# An antibody Fv against a bacterial GIY-YIG domain protein

The starting design is an antibody Fv modelled against a bacterial GIY-YIG domain-containing protein, with its loops lying across a strand and the neighbouring helices. All structures and effects on binding described here are computed, not measured.

Target sequence: MFYVYVLRSLKDGRLYKGLTQDVTKRLKQHNQGENRSTKGFVPWELVFTKEFNSRPEARTYEKYLKSGSGREFLKEIL

Starting design: VH: EVQLVQSGAEVKKPGASVKVSCKASGYTFEIHSIHWVRQAPGQGLEWIGGIQPYNGRAFYRRKFQGRVTMTADTSTSTVYMELSSLRSEDTAVYYCARALTLPNPLDYWGQGTLVTVSS VL: DVQVTQSPSSLSASVGDRVTITCRSSESKKSKDGSALLSWYLHKPGKAPQLLIYEASKRASGVPDRFSGSGSGTDFTLTISSLQPEDFATYYCQQSSISSSTFGQGTKVEIK

A model of the two together, with the target as the first chain:
């Protein structure tokens, strides 16, 4: 099972979009400062998940969320 | 198989509190929010609030703010909803439901818990 | 926040009829991709609600082909192409954000 997830920084409200097989583990890694792109903006909260049966489908959706259309979608639901 | 099993029916007097449980199984409990929805006799579905189990953060419909508390116990995969200062209009069937994606849709529902508030 | 209004409030129809239920949101939708966190549910007395449609148009697993959803922005439609005896129920739409959710007031479908 593959997950596309979105985090919101409690520090400044920015969003981070990622793909993982284990959301709980990945969120913990982000908040422990183990990812260079997110460590400066800890702590992070989980604000969106979506499940996929395959990595290619998850990857396509992750790219969508990182696009302008995906940002507008997230703006409307968050 | 995803299952949500709720605690049994309750009969309460006005002014009392009720705490309904919802035990989840068959999925990763921490990453799916659980929402509470009620239906009073002759009325439609009414969203009460929801909780994110991984951090315990809850959101409540404004009209319930101050009377409802939702909690999660990740060690038992159980969510609780407590409604205080009960009135007769709180008589309803209360459902817990899992969100497929955080925050929706609600794809699996508990069996419902009838709460009757009568003098 | 968001208000969601269904119409009609009730209707009577015969087996085999095409039934259309509408749902209107007080907030406009700008994106057509999964932006519509709009879902449709079926609810029968004594049973838990059942998810029918999510993301405005996607059928949930096990839901018969006769159920379809459409719409975008503020206007959404649930269609039952050929009403069956088991479709006598109350139908609800739902729109949500991470911190809030609103159900429509419901549409009761009665079979003549």
């Amino acid at each position: 099972m593959f997950y596309v997830y979105v985090l919101r920084s409690l520090k400044d409200g920015r969003l981070y979009k990622g793909l993982t097989q284990d959301v709980t583990k990945r969120l913990k890694q982000h908040n422990q400062g183990e990812n260079r792109s997110t460590k400066g903006f800890v702590p992070w909260e989980l604000v969106f998940t979506k499940e996929f049966n395959s990595r290619p489908e998850a990857r396509t959706y992750e790219k969508y969320l990182k696009s302008g259309s995906g940002r507008e979608f997230l703006k409307e639901i968050l | 198989e995803v299952q949500l099993v709720q605690s049994g029916a309750e009969v309460k007097k006005p002014g009392a509190s009720v705490k309904v449980s919802c035990k989840a199984s068959g999925y990763t409990f921490e990453i799916h929010s659980i929402h509470w929805v009620r239906q009073a006799p002759g009325q439609g579905l009414e969203w009460i609030g929801g909780i994110q189990p991984y951090n315990g953060r809850a959101f409540y419909r404004r009209k319930f703010q101050g009377r409802v508390t939702m909690t999660a116990d990740t060690s038992t995969s159980t969510v609780y909803m407590e409604l205080s200062s009960l009135r007769s209009e709180d008589t309803a069937v209360y459902y817990c439901a899992r969100a497929l994606t955080l925050p929706n849709p609600l794809d699996y529902w508990g069996q419902g818990t009838l709460v009757t508030v009568s003098s | 926040d968001v208000q969601v209004t269904q119409s009609p409030s009730s209707l009577s129809a015969s087996v085999g009829d095409r039934v259309t239920i509408t749902c209107r949101s007080s907030e406009s939708k700008k994106s057509k991709d999964g932006s519509a966190l709009l879902s449709w549910y079926l609810h029968k007395p004594g049973k838990a609600p059942q998810l029918l449609i999510y993301e405005a148009s996607k059928r949930a697993s096990g839901v018969p082909d006769r159920f379809s959803g459409s719409g975008s922005g503020t206007d959404f439609t649930l269609t039952i192409s050929s009403l069956q005896p088991e479709d006598f129920a109350t139908y609800y739409c739902q729109q949500s954000s991470i911190s809030s959710s609103t159900f429509g007031q419901g549409t009761k479908v009665e079979i003549k």

Numbering runs sequentially along each chain. The heavy chain covers the target strand from E45 to E51: its Y54 and L102 meet the hydrophobic middle, while its R57 and H32 engage the glutamates at either end. The light chain gathers around target E76, I77 and L78 at the C-terminus.

## Heavy-chain Y54E+R57G

The takeaway for Y54E+R57G is that predicted binding deteriorates. In the parent, the best design so far, heavy-chain Y54 in CDR-H2 rests against target L27 and L46 and hydrogen-bonds to the L46 backbone. Heavy-chain R57 forms a salt bridge with target E45.

The variant has no reliable pose. Placing a carboxylate beside leucines and removing a salt bridge could both be costly, but their effects cannot be separated.

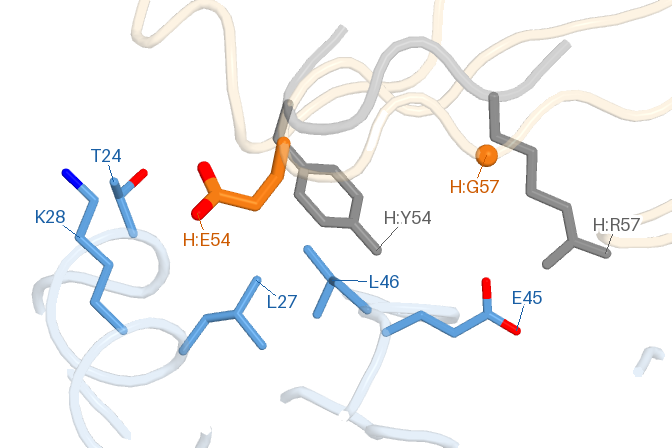
Heavy-chain Y54E+R57G near target L27, E45 and L46, with old side chains in gray, new ones in orange and target residues in blue. In every panel, a dashed line is a polar contact in that particular model; only those that persist from model to model count as bonds in the text.

## Light-chain K29L+S31Y

The predicted affinity of K29L+S31Y, set against the parent, comes out behind. Both positions lie in CDR-L1, where the parent's K29 leans on target E76 and its S31 grazes target Y64, S69, F73 and E76. The variant cannot be placed with confidence. Either the loss of positive charge near a glutamate or the added bulk might be responsible.

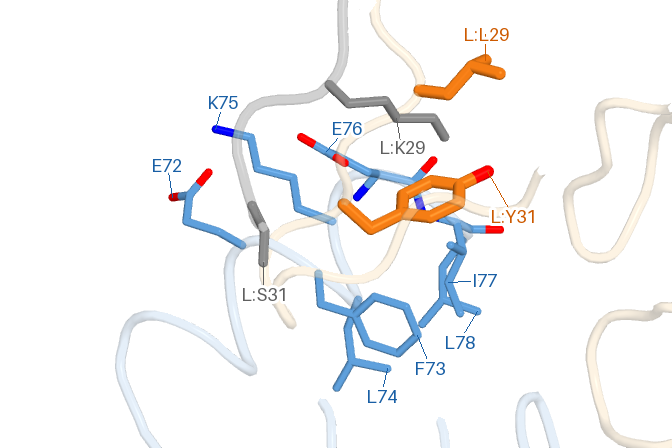
Light-chain K29L+S31Y laid onto the parent's pose, beside target E72 through L78.

## Heavy-chain R57Y+L102Q

R57Y+L102Q is flagged in the prediction as probably looser than the parent. It removes the arginine that pairs with target E45 and puts a polar amide in place of the CDR-H3 leucine lying against target L46, V47 and F48. No dependable pose emerges. Both mutations seem poorly matched to their surroundings, and neither can be blamed alone.

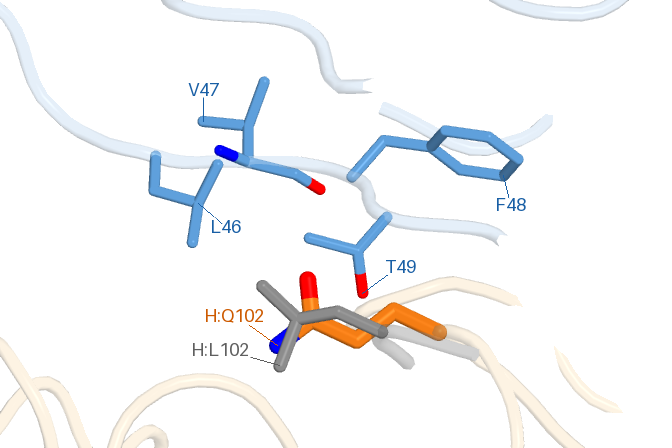
Heavy-chain L102Q beside target L46, V47, F48 and T49.

## Light-chain S31G

For S31G, the takeaway is that modelled binding holds steady. The serine only brushes the target around F73 and E76, and glycine makes no lasting contact. The hydroxyl appears to contribute little in this parent, which stays unchanged.

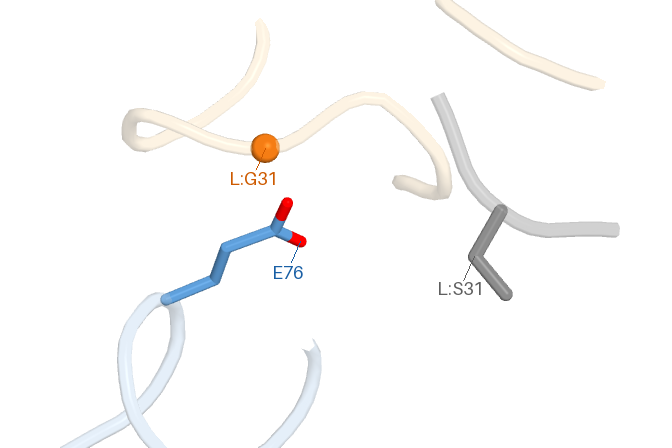
Light-chain S31G near target E76, with the parent laid onto the variant's pose.

## Light-chain S97Y

Set against the parent, the computed affinity of S97Y comes out about even. This CDR-L3 serine sits against target I77, whereas tyrosine only skims E76 and I77. The hydrogen bond from heavy-chain H32 to target E51 also disappears. The larger ring evidently finds little to pack against, and serine is retained.

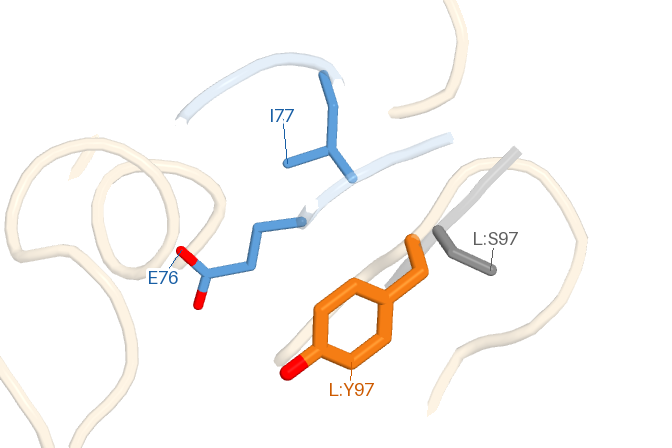
Light-chain S97Y beside target E76 and I77.

## Light-chain L37F+S97D

The prediction flags L37F+S97D as probably looser than the parent. Both original residues touch target I77, and the variant's placement is uncertain. Phenylalanine may fit the leucine's space poorly, or aspartate may be repelled by target E76, but the pair does not distinguish these possibilities.

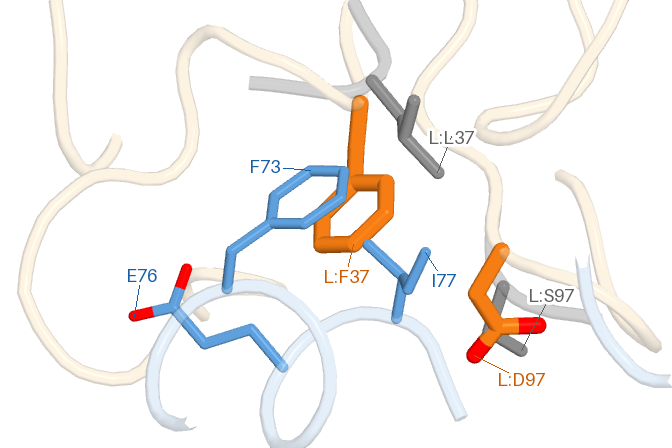
Light-chain L37F+S97D laid onto the parent's pose, near target F73, E76 and I77.

## Light-chain I98Y

The takeaway for I98Y is that predicted binding improves. At this CDR-L3 position, both residues pack against target V47 and L78 and share a backbone-to-backbone hydrogen bond with I77. The unchanged partners do not explain the gain, although a broad aromatic ring may cover the hydrophobic patch more fully. This variant becomes the parent.

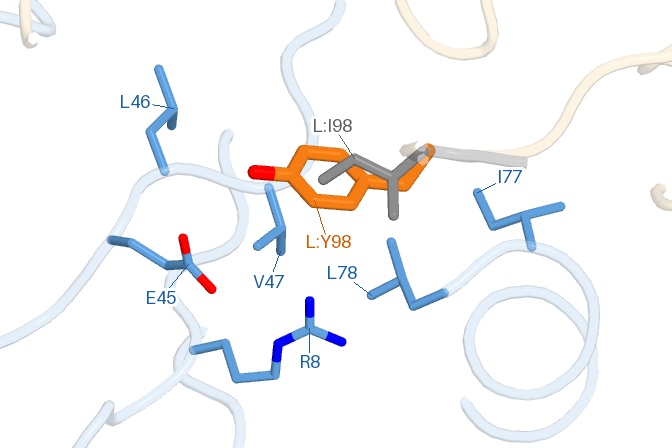
Light-chain I98Y among target E45, V47, I77 and L78.

## Heavy-chain Y54V

The modelled affinity of Y54V, set against the parent, comes out ahead. Valine keeps the contact with target L27 and L46 but gives up tyrosine's hydrogen bond to the L46 backbone. Heavy-chain Q52 loses its bond to that backbone too.

In exchange, heavy-chain N55 bonds to the same backbone and meets target E45, while heavy-chain T101 gains packing against target T49. The smaller hydrophobic residue seems to let the loop settle differently, with a neighbour supplying the polar contact. Y54V is carried forward alongside light-chain I98Y.

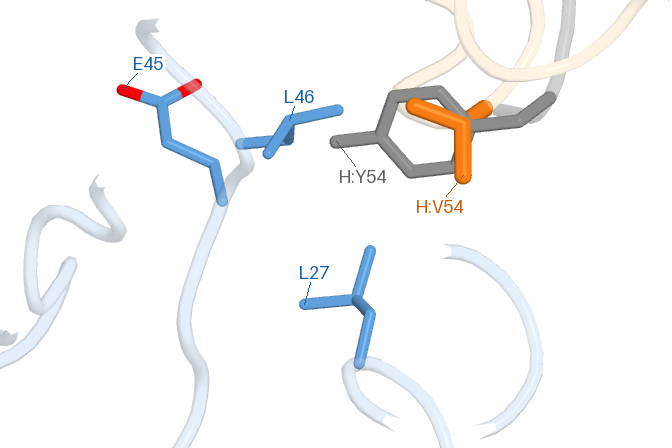
Heavy-chain Y54V beside target L27, E45 and L46.

## Light-chain S31Y

S31Y is flagged as probably far looser than the parent in the prediction. In this parent, light-chain S31 is closely engaged, nestling against target E72 and F73 and hydrogen-bonding to E76 through both backbone and side chain.

Tyrosine reaches target F73, E76 and I77 but makes neither bond. Across the interface, heavy-chain N55 loses its hold on target E45 and L46, and heavy-chain T101 its packing with target T49. These distant losses suggest that accommodating the ring shifts the whole Fv.

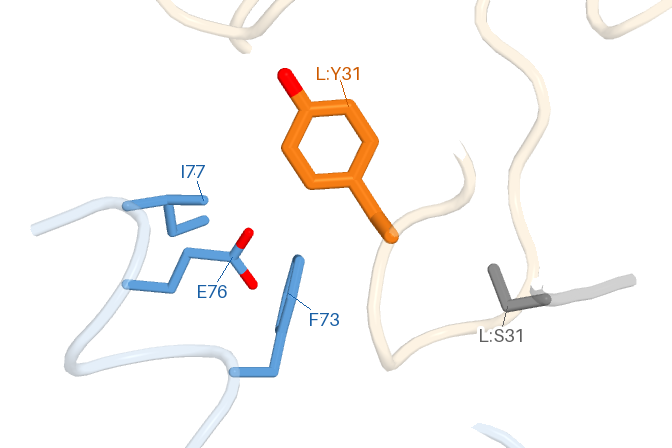
Light-chain S31Y near target F73, E76 and I77, with the parent laid onto the variant's pose.

## Light-chain L37N

For L37N, the takeaway is that computed binding deteriorates sharply. The CDR-L1 leucine lies against target I77, and with asparagine in its place no trustworthy pose remains. The two side chains are similar in size, so polarity is the likely problem: an amide pays to shed its water and gets no hydrogen bond back from an isoleucine side chain.

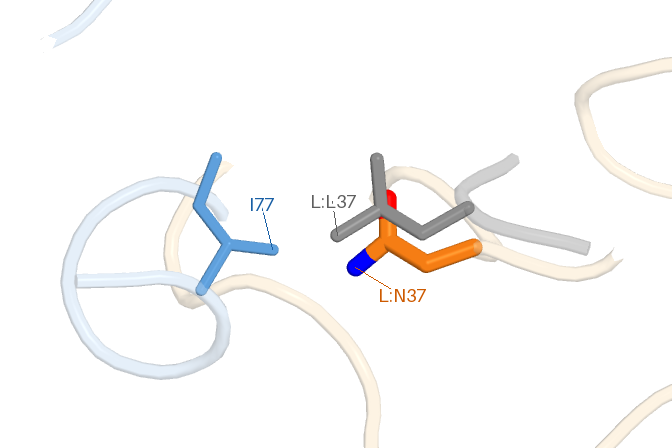
Light-chain L37N laid onto the parent's pose, beside target I77.

## Light-chain S31N

The expected affinity of S31N comes out behind that of the parent. Asparagine makes only glancing contact with target E76, losing serine's hydrogen bonds there and its packing against E72 and F73. Being polar is apparently not enough, and even this modestly longer side chain may not fit.

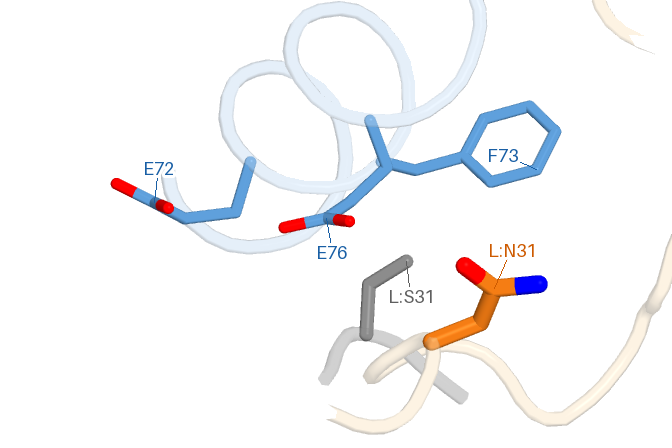
Light-chain S31N beside target E72, F73 and E76.

## Light-chain S31F

The prediction marks S31F as probably looser than the parent. Phenylalanine trades serine's packing and hydrogen bonds for a faint touch on target E76, and light-chain K30 loses its backbone hydrogen bond to that glutamate. Tyrosine, asparagine and phenylalanine all fall behind, while glycine is tolerated in the starting design, which points to a size limit. Serine stays.

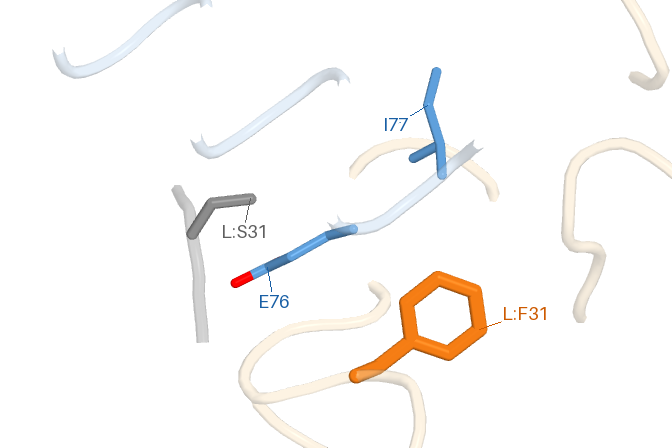
Light-chain S31F near target E76 and I77, with the parent laid onto the variant's pose.

## Heavy-chain T101Y

The takeaway for T101Y is that predicted binding weakens. Threonine in CDR-H3 lies along target T49 and K50, whereas tyrosine meets F48 and K50. Meanwhile, heavy-chain V54 comes away from target L27, and heavy-chain N55 from target E45 and the L46 backbone. Bulk in one loop appears to unsettle another loop that grips the same strand.

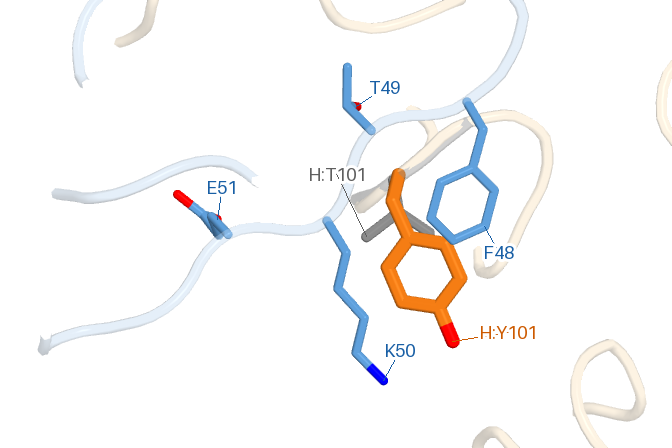
Heavy-chain T101Y along target F48, T49, K50 and E51.

## Heavy-chain V54Y+L100R

Set against the parent, the predicted affinity of V54Y+L100R comes out ahead. In CDR-H3, L100 hardly reaches target E51, but arginine lies against it and forms a salt bridge. The restored heavy-chain Y54 keeps the packing against target L27 and L46 and again bonds to the L46 backbone, as does heavy-chain Q52, while heavy-chain N55 gives up its contacts. Heavy-chain T28 and I31 gain contact with target T24, and the isoleucine leaves target L46.

This variant becomes the parent. It differs from the earlier light-chain I98Y design only by L100R, and it outranks the valine design that had surpassed that one. The comparison credits the arginine, plausibly through its salt bridge. Valine at heavy-chain 54 remains untested alongside it.

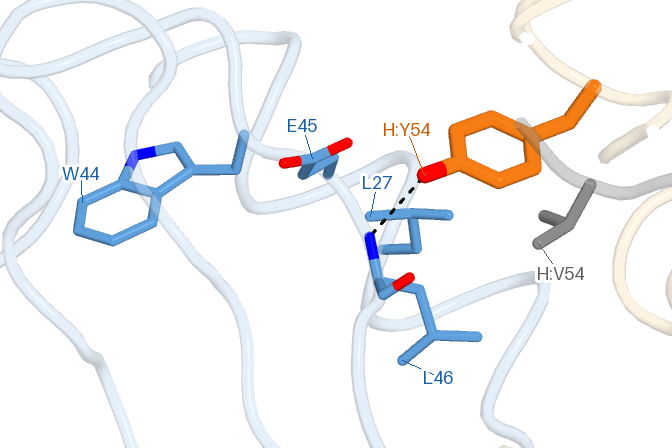
Heavy-chain V54Y beside target L27, W44, E45 and L46.

## Light-chain S97R

S97R is flagged in the prediction as probably tighter than the parent. Arginine preserves serine's contact with target I77 and adds a hydrogen bond to the E76 backbone, while light-chain K29 loses its own bond to that backbone. A flexible chain ending in hydrogen-bond donors seems to suit this helix end, where the rigid tyrosine tried earlier offers no gain. Positive charge also generally complements a helix's C-terminus. S97R is carried forward.

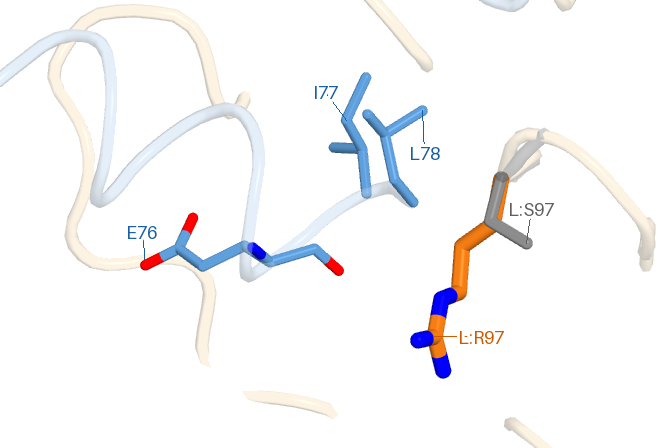
Light-chain S97R beside target E76, I77 and L78.

## Heavy-chain R57K

For R57K, the takeaway is that expected binding holds steady. Lysine keeps the salt bridge with target E45, though it loses arginine's packing there and approaches the like charge of target R8. Light-chain D33 gains contact with target Y64. Either cation appears able to serve, and the parent keeps arginine.

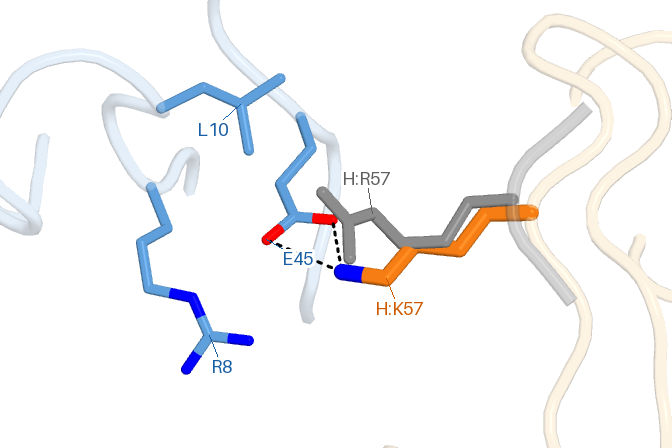
Heavy-chain R57K near target R8, L10 and E45.

## Light-chain Y98I

The computed affinity of Y98I, set against the parent, comes out behind. Isoleucine retains the packing against target V47 and L78 and the backbone bond with I77, but it cannot make the hydrogen bond to target E45 that tyrosine forms in this parent. A new contact between light-chain D33 and target Y64 does not compensate. Tyrosine is thus preferred in two backgrounds, perhaps for its shape in both and its hydroxyl here, and it stays.

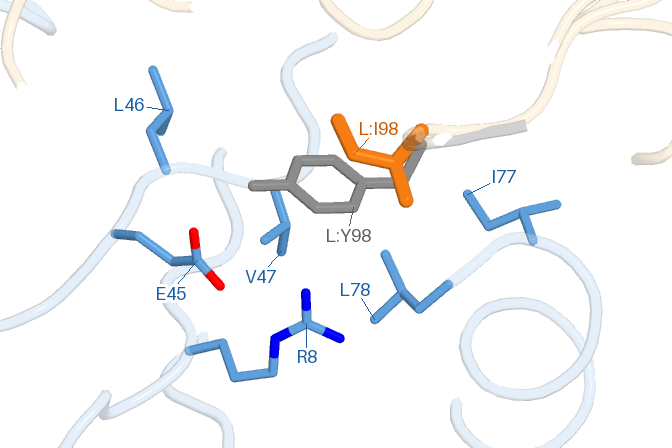
Light-chain Y98I among target E45, V47, I77 and L78.

## The resulting design

The best design overall carries heavy-chain L100R and light-chain S97R+I98Y. Its modelled interface is confident, and its predicted binding is far better than that of the starting design.

Final design: VH: EVQLVQSGAEVKKPGASVKVSCKASGYTFEIHSIHWVRQAPGQGLEWIGGIQPYNGRAFYRRKFQGRVTMTADTSTSTVYMELSSLRSEDTAVYYCARARTLPNPLDYWGQGTLVTVSS VL: DVQVTQSPSSLSASVGDRVTITCRSSESKKSKDGSALLSWYLHKPGKAPQLLIYEASKRASGVPDRFSGSGSGTDFTLTISSLQPEDFATYYCQQSRYSSSTFGQGTKVEIK

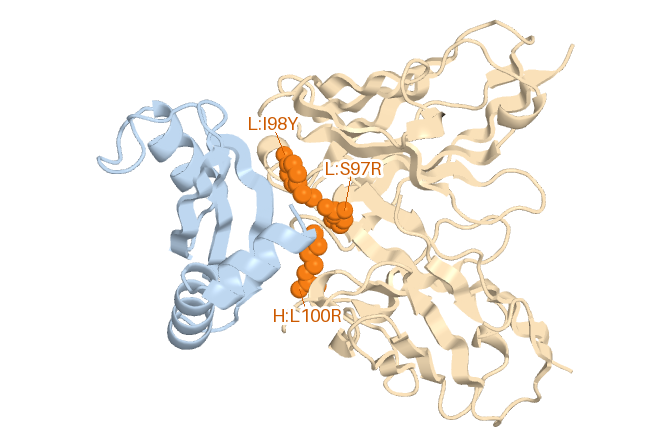
The final complex, with the target in pale blue, the binder in pale orange, and heavy-chain R100 and light-chain R97 and Y98 as orange spheres.

## What this target wants from a binder

Along the target strand, the predictions favor a hydrophobic centre flanked by positive charges. Arginine or lysine at heavy-chain 57 pairs with target E45, and arginine at heavy-chain 100 with target E51. Between them, tyrosine or valine at heavy-chain 54 covers target L27 and L46, with valine ahead in the only direct comparison. Heavy-chain L102 lies over target L46 to F48, although no variant isolates its contribution.

At the target's C-terminus, the predictions favor leucine at light-chain 37 against target I77 and arginine at light-chain 97 reaching the target E76 backbone. Tyrosine at light-chain 98 links the two regions, covering target V47 and L78 while bonding to E45.

The predictions argue against enlarging light-chain S31, placing a bulky ring at heavy-chain 101, or making light-chain 37 polar. With less certainty, since the evidence comes from paired mutations, they also disfavor polar replacements at heavy-chain 54 or 102 combined with loss of the charge at 57.